# Editing a nanobody against a Parachlamydiaceae ferredoxin-type protein

The target is a 2Fe-2S ferredoxin-type domain-containing protein from Parachlamydiaceae.

Target sequence: MPSLISLRNKKIYHIKQGLELLKAYQLNCSLPFRFGCTKGLCAVCAIKVVKGMENLSKKTQEETATLTTKRLDANYRLACQCAIFGEVVID

Starting nanobody, numbered sequentially along the chain: QVQLVESGGGLVQAGGSLRLSCAVSGRSISDYYYGWFRQAPGKEREFVAGIIWSIGATYVADSAKGRFTISRDNAKNSVYLQMDSLKPEDTALYYCAAGDYRRIHDLDSADEFDYWGQGTQVTVSS

Structure prediction before any mutation:
């Protein structure tokens, strides 16, 4: 079972494999995410990935454009555009 | 389950360095979260640093951040605590601990750790 490790919150969250992070948050609002547009057009849901980027779904076209526009480096993802498949560490 | 044996403690001058080792044996070593805790006389046990073996992710307590580094060596089945810029207040008995990574929820709570070593003494003289 994939785990999301939040270094800031000092917590480990266990999430069903392949679940979208937006849906995971809807099932457990204690997850360390914030959501705005949910369409990859804003950066409210931006998370910094420390390890396990390969365990998230590929960046969407909208996500890539928004990250570029907001000048967020390659270590950032938009949580609303992610599904999780293995261990991921965020800060 | 795992067994943990600490070593590397000793007497050191303030400003000096020490490296603690935790030799890990047993089954499923990679399934555990490993932590270093310390306890000075008359004080409560305090989290120092932790490492998730399988992915190498680390977390260091604020009191040790910038001075202590936790690591592991897959070939030697060992967890290390590198302690730099040591201060007299770092004097304590240091413990290595392990908890099942799949069951823990808090990274710095001693209650999450099921297996403990015997401890190794670190004494920092002023």
């Amino acid at each position: 079972m994939p785990s999301l490790i939040s270094l800031r919150n000092k917590k480990i969250y266990h999430i069903k494999q392949g679940l979208e992070l937006l849906k995971a948050y809807q099932l457990n609002c204690s997850l360390p995410f914030r959501f705005g547009c949910t369409k990859g057009l804003c950066a409210v849901c931006a998370i910094k990935v420390v390890k396990g980027m390969e365990n998230l779904s590929k960046k969407t076209q909208e996500e890539t454009a928004t990250l570029t526009t907001k000048r967020l480096d390659a270590n950032y993802r938009l949580a609303c555009q992610c599904a999780i498949f293995g261990e991921v560490v965020i800060d | 389950q795992v067994q943990l044996v600490e070593s590397g403690g000793g007497l050191v001058q303030a400003g000096g360095s020490l490296r603690l080792s935790c030799a890990v044996s047993g089954r499923s070593i990679s399934d555990y979260y490993y932590g270093w805790f310390r306890q000075a006389p008359g004080k409560e046990r305090e989290f120092v640093a932790g490492i998730i073996w399988s992915i190498g992710a680390t977390y260091v307590a604020d009191s040790a951040k910038g001075r202590f580094t936790i690591s592991r060596d897959n070939a030697k089945n060992s967890v290390y605590l590198q302690m730099d810029s040591l201060k007299p207040e770092d004097t304590a008995l240091y413990y290595c601990a392990a908890g099942d990574y799949r069951r823990i929820h808090d990274l710095d709570s001693a209650d999450e750790f099921d297996y403990w070593g015997q401890g190794t003494q670190v004494t920092v003289s002023s």

All structures and outcomes here come from computational predictions of the interface, and none is measured.

## D106F+D108N

With D106F+D108N, the predicted association with the target deteriorates relative to the starting design, our first reference. These CDR3 aspartates form salt bridges, D106 with target K11 and D108 with target K10. The mutant removes both charges and cannot be placed reliably on the target. Lost attraction to the lysines is a plausible cause, though this pair can't separate the two edits.

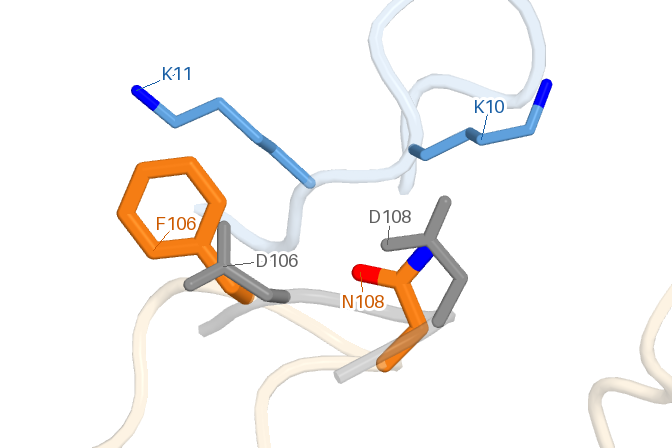
D106F+D108N near target K10 and K11, with old side chains gray, new ones orange and target residues blue. Only one of the repeated predictions is pictured each time, with dashes for its possible hydrogen bonds; the text counts only contacts that most of the models share.

## Y59A+D106N

With Y59A+D106N, the modelled binder appears to bind less tightly. In the reference, Y59 of CDR2 lies against target K10 and hydrogen-bonds to it, while D106 pairs with target K11. Alanine removes the ring and hydroxyl, and asparagine removes the charge. No dependable binding pose emerges, and either loss could be responsible.

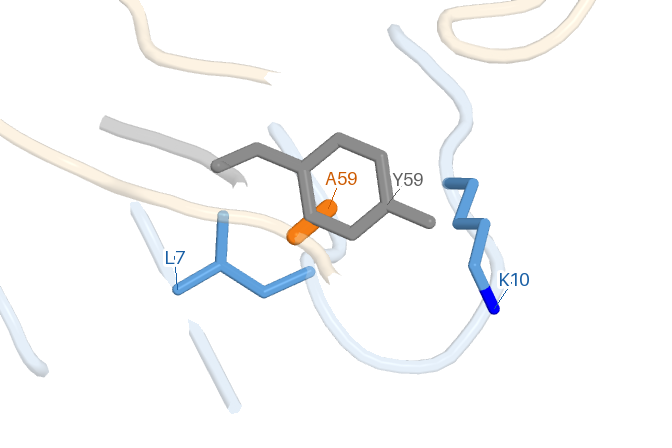
The Y59A edit beside target L7 and K10.

## I55W

I55W is predicted to be an affinity-neutral change. I55 in CDR2 rests on target E87. Tryptophan spreads further, over target I5, K51, E87, V88 and V89, and adds a backbone hydrogen bond to K51. The broader footprint brings no clear benefit, so the reference keeps isoleucine.

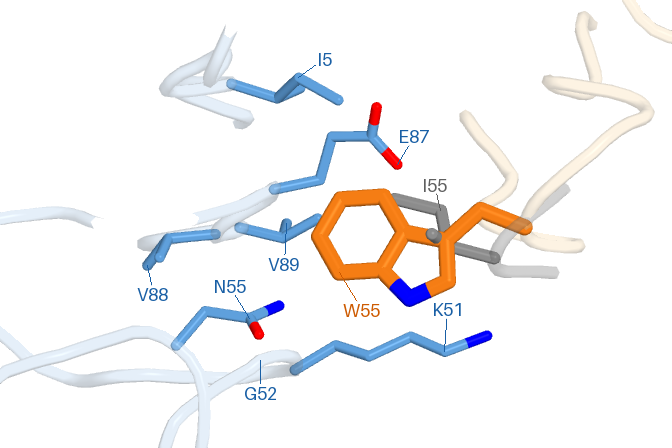
I55W among target I5, K51, E87, V88 and V89.

## R102H+D108Q

The computed result for R102H+D108Q is weaker binding. R102 in CDR3 has a backbone hydrogen bond to target H14, and D108 has its salt bridge to target K10. The mutant's placement is too uncertain to read contacts from. Since backbone bonds can often survive a side-chain swap, the lost charge at 108 is the likelier cause, but that is an inference.

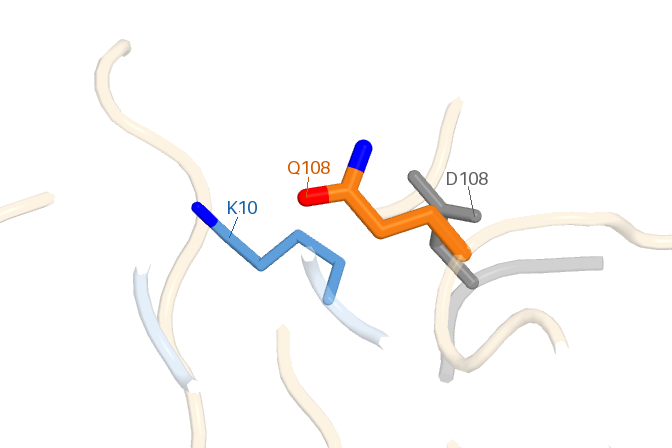
The D108Q edit next to target K10.

## Y101K+L107Y

If Y101K+L107Y were made, binding would be expected to suffer. Both CDR3 residues touch target I12 in the reference. Y101 also contacts and hydrogen-bonds to target E87, while L107 lies against target K10, their backbones hydrogen-bonded. The mutant has no convincing pose, perhaps because a charge and a bulky phenol suit the nonpolar surface around target I12 poorly.

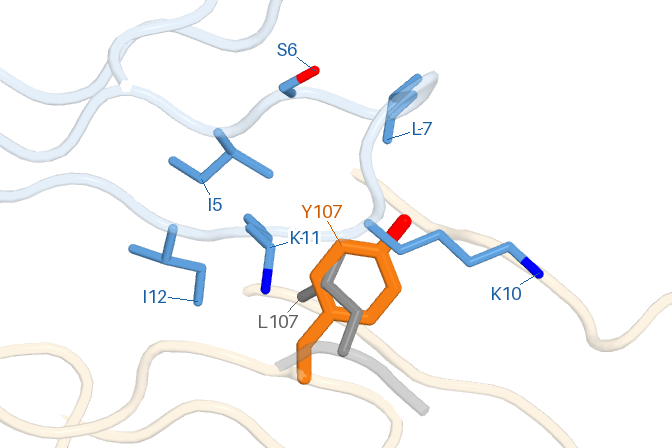
The L107Y edit with target I5, L7, K10 and I12.

## I104M

With I104M, the modelled association seems to hold. Methionine preserves this CDR3 position's backbone hydrogen bond to target H14 but loses isoleucine's contact with target I12, and binder Y101 comes off I12 too. That suggests some freedom in the side chain at 104. With nothing gained, the reference stays unchanged.

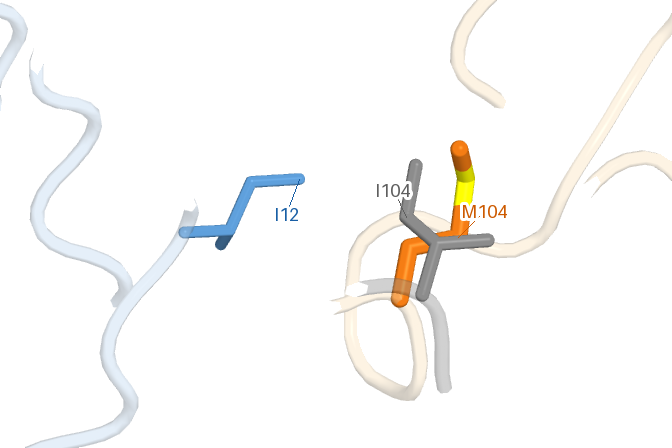
I104M beside target I12.

## D108N

With D108N alone, the binder is predicted to bind less tightly. Asparagine is nearly the same size as aspartate but cannot form its salt bridge with target K10, and the mutant finds no trustworthy pose. This points to the negative charge at 108, whose loss may also have hurt both earlier pairs that neutralized it.

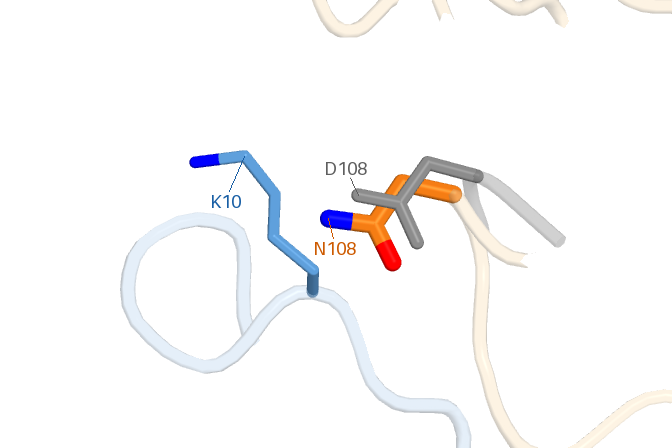
D108N next to target K10.

## Y101F

Y101F comes out of the prediction as an affinity-enhancing change. Removing the hydroxyl costs the hydrogen bond to target E87, yet the ring still touches target I12 and E87 and now reaches S3 and I5 as well. Covering the nonpolar face of these strands is apparently worth more than a polar bond that must compete with water. This mutant becomes the reference.

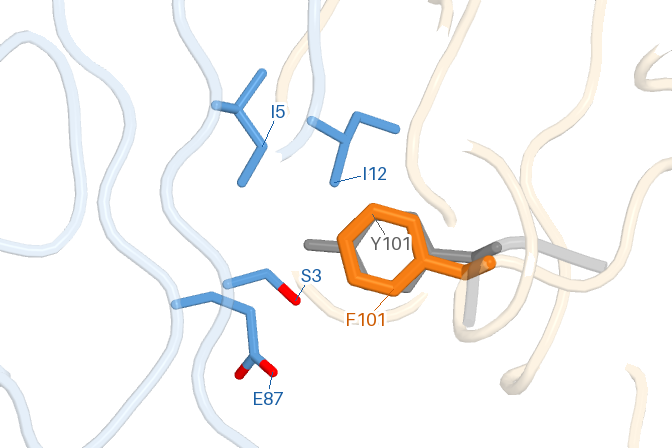
Y101F with target S3, I5, I12 and E87.

## L107N

For L107N, the computation gives much weaker binding. In the new reference, leucine nestles among target I5, L7, K10 and I12, with a main-chain hydrogen bond to K10. The asparagine mutant cannot be positioned with confidence. A polar amide is probably a poor substitute in such a greasy spot, where it would shed water with little in return.

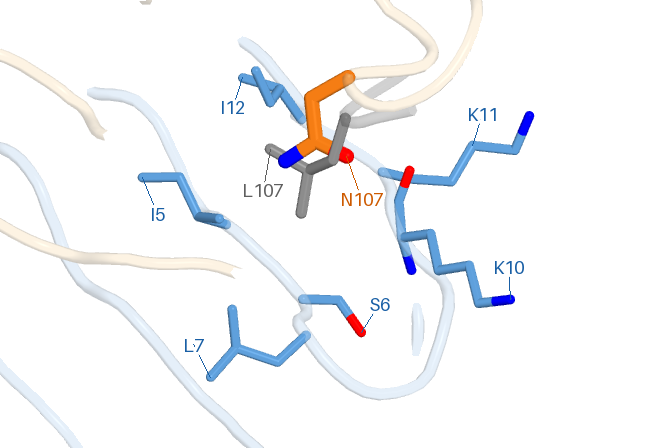
L107N laid onto the earlier design's pose, with target I5, L7, K10 and I12.

## G56D+A57V

If G56D+A57V were made, binding would be expected to improve. In CDR2, position 56 only grazes target K51, as either glycine or aspartate. Position 57 trades alanine's contact with target K51 for valine's with target V89, while binder L107 loses touch with target I5. Better hydrophobic packing could explain the gain, as could an acid near a lysine, and neither edit is isolated here. Both enter the reference.

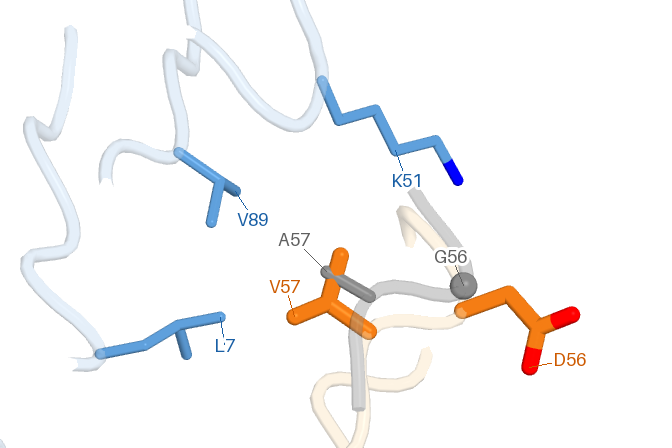
G56D+A57V near target L7, K51 and V89.

## D106S

With D106S, the predicted association improves. Aspartate lies against target K11 and forms a salt bridge, whereas serine only brushes target K10, K11 and I12. Next door, binder L107 regains its contact with target I5. The smaller residue may let that leucine settle better, outweighing the lost ion pair. D106S is carried forward with Y101F and G56D+A57V.

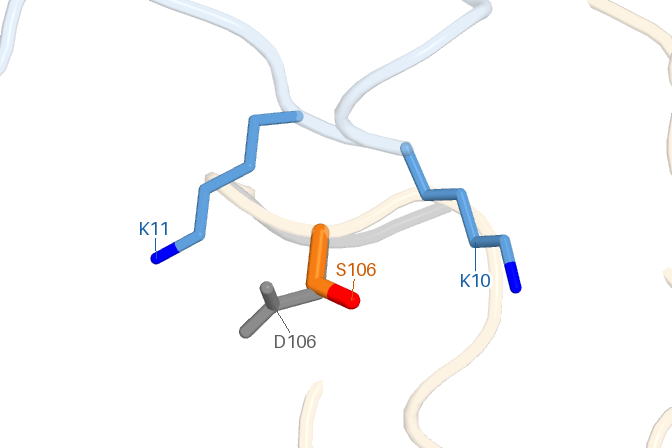
D106S beside target K10 and K11.

## R103S

With R103S, the modelled binder appears to bind about as tightly. This CDR3 position makes only glancing contact with target H14 before and after, so arginine's length and charge probably contribute little. The reference retains R103.

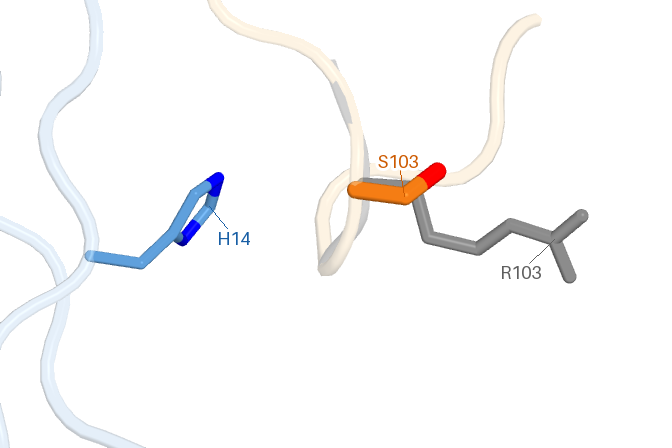
R103S near target H14.

## I52S

I52S is predicted to be a strongly affinity-reducing change. I52 in CDR2 sits against target I5, while serine makes no lasting contact with the target. Hydrogen bonds appear elsewhere, a backbone one between binder D56 and target K51 and another between binder Y59 and target K10, but they don't compensate. Nonpolar cover for target I5 seems to matter a great deal.

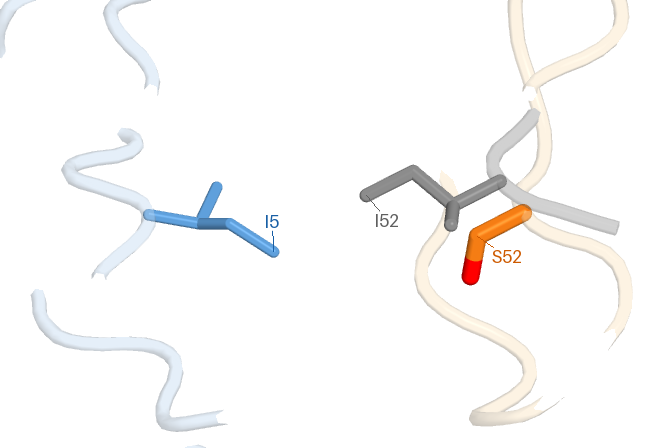
I52S beside target I5.

## F101L+R102F

The calculation for F101L+R102F indicates weaker binding. The F101 ring covers target S3, I5 and I12, whereas leucine merely skims S3, I12, H14 and E87. Position 102 stays peripheral with either side chain. Binder I55 also shifts from target E87 to K51, and binder Y59 gains a hydrogen bond to target K10. Lost ring packing is the natural suspect, although R102F may contribute.

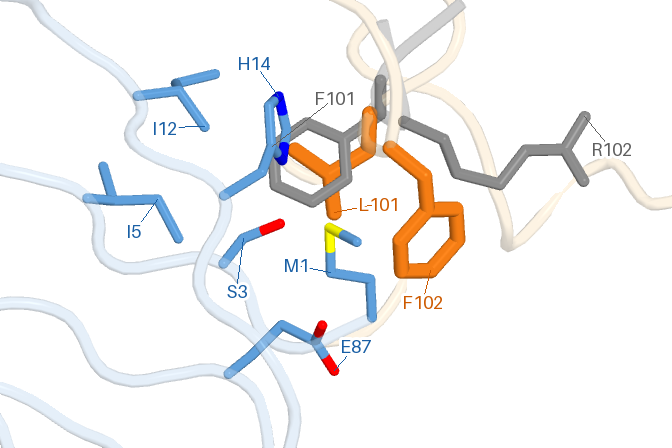
F101L+R102F with target S3, I5, I12, H14 and E87.

## D108E

If D108E were made, predicted binding would be essentially untouched. In the current reference, D108 leans on target K10 without a salt bridge. The longer glutamate keeps that contact and forms the bridge, to no clear advantage, so aspartate stays. Taken with D108N, this suggests that having a negative charge near target K10 matters more than its exact geometry.

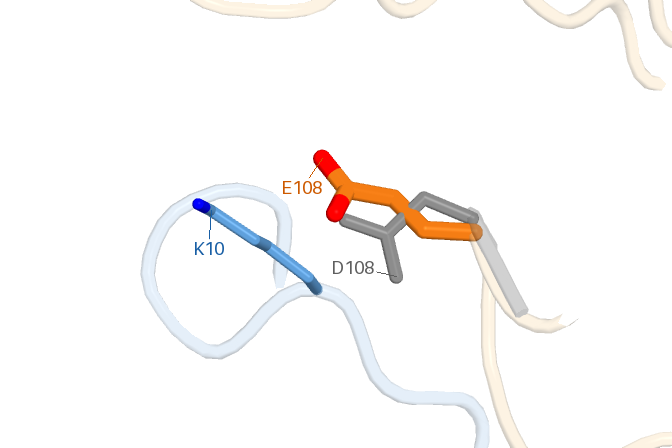
D108E next to target K10.

## L107P

With L107P, the computed association deteriorates sharply. Proline still touches target K10 and I12 but loses I5, and the main-chain hydrogen bond with K10 disappears, consistent with proline's lack of a backbone NH.

The disturbance seems to spread to CDR2, where I55 leaves target E87 and V57 leaves target K51 and V89. New contacts from binder Y59 to target L7, and from binder H105 to target K11 and the I12 backbone, don't make up the difference.

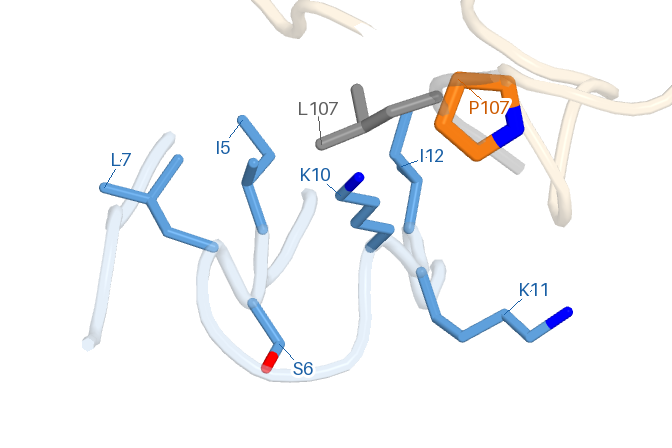
L107P among target I5, L7, K10, K11 and I12.

## I55Y

With I55Y, the binder is predicted to bind far less tightly. Tyrosine keeps isoleucine's backbone hydrogen bond to target K51 and its contact with E87. It adds packing against target K51, G52 and V89, plus hydrogen bonds to the G52 and E87 backbones. At target K10, binder Y59 gains a hydrogen bond while binder D108 loses contact. These contacts don't readily explain so large a drop.

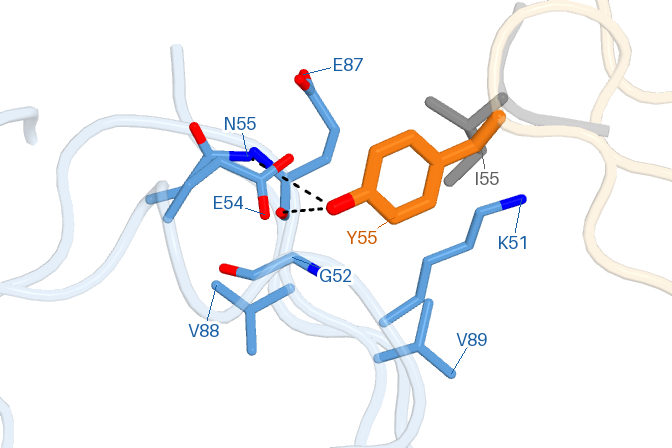
I55Y with target K51, G52, E87 and V89.

## V57A+F101Y

V57A+F101Y, which restores two starting residues, is modelled as an affinity-reducing change. Valine rests on target K51 and V89, which alanine hardly reaches. Tyrosine keeps target I12 and recovers the hydrogen bond to E87 but gives up S3 and I5. Binder D56 gains a backbone hydrogen bond to target K51. The result agrees with Y101F in favoring packing, though valine's share remains unresolved.

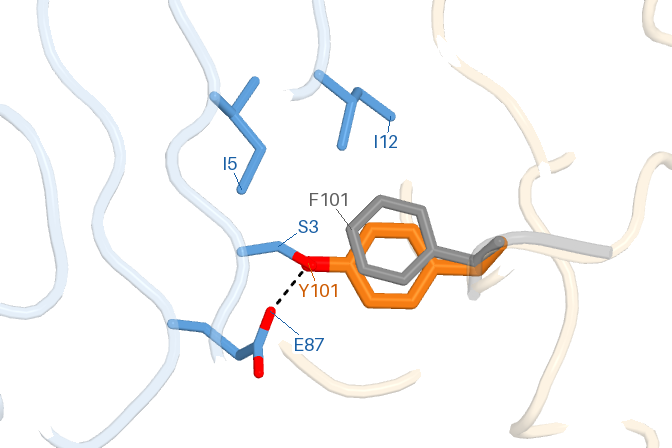
The F101Y edit with target S3, I5, I12 and E87.

## L107F

Computed binding for L107F is much weaker. Phenylalanine keeps leucine's contacts with target I5, K10 and I12, retains the main-chain bond to K10 and adds target L7. The only contact lost is between binder D108 and target K10. The rigid ring may crowd a site that suits leucine, but the contacts alone don't account for the size of the loss.

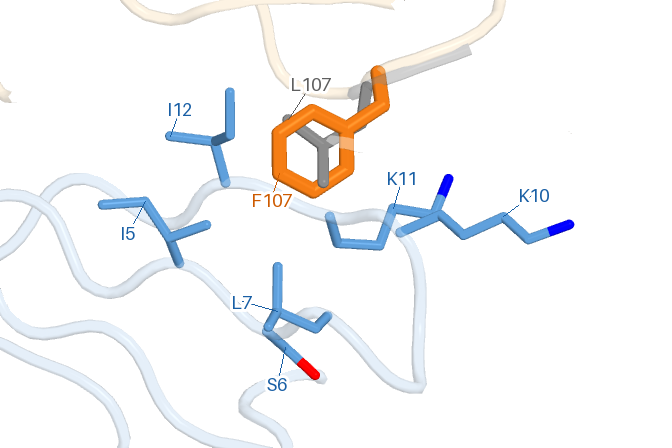
L107F among target I5, L7, K10 and I12.

## The final design and what this target wants

The best design overall carries G56D+A57V+Y101F+D106S. It is predicted to bind far better than the starting nanobody, with moderate confidence in the modelled interface.

Final sequence: QVQLVESGGGLVQAGGSLRLSCAVSGRSISDYYYGWFRQAPGKEREFVAGIIWSIDVTYVADSAKGRFTISRDNAKNSVYLQMDSLKPEDTALYYCAAGDFRRIHSLDSADEFDYWGQGTQVTVSS

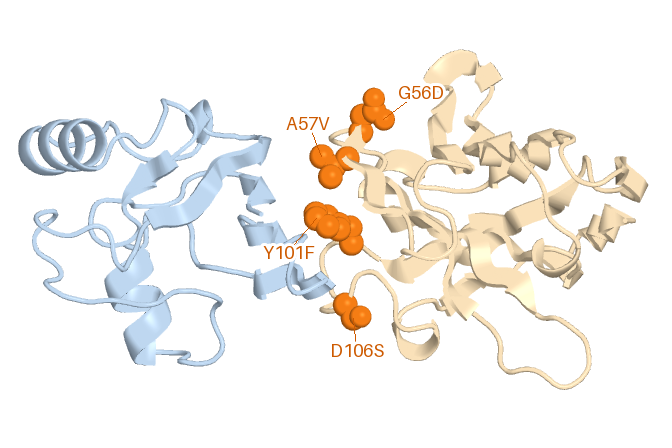
The whole final complex, with the target pale blue, the binder pale orange and side chains that differ from the start as orange spheres.

The predictions favor well-fitted nonpolar side chains over target I5 and I12. On the binder, that means isoleucine at 52, phenylalanine at 101 and leucine at 107. CDR3 also lies along a target strand through backbone hydrogen bonds, from binder 104, 105 and 107 to target H14, I12 and K10 respectively.

Around that core, they favor an acid at binder 108, either aspartate or glutamate, near target K10, which binder Y59 also contacts. Serine is preferred to aspartate at 106, despite the lost salt bridge. Valine at 57, against target K51 and V89, is favored together with aspartate at 56. Serine at 103 and methionine at 104 are tolerated without benefit.

The predictions argue against serine at 52, a neutral amide at 108, and asparagine, proline or phenylalanine at 107. Enlarging binder I55 doesn't pay either: tryptophan is neutral and tyrosine is much worse, even though both touch more of the target.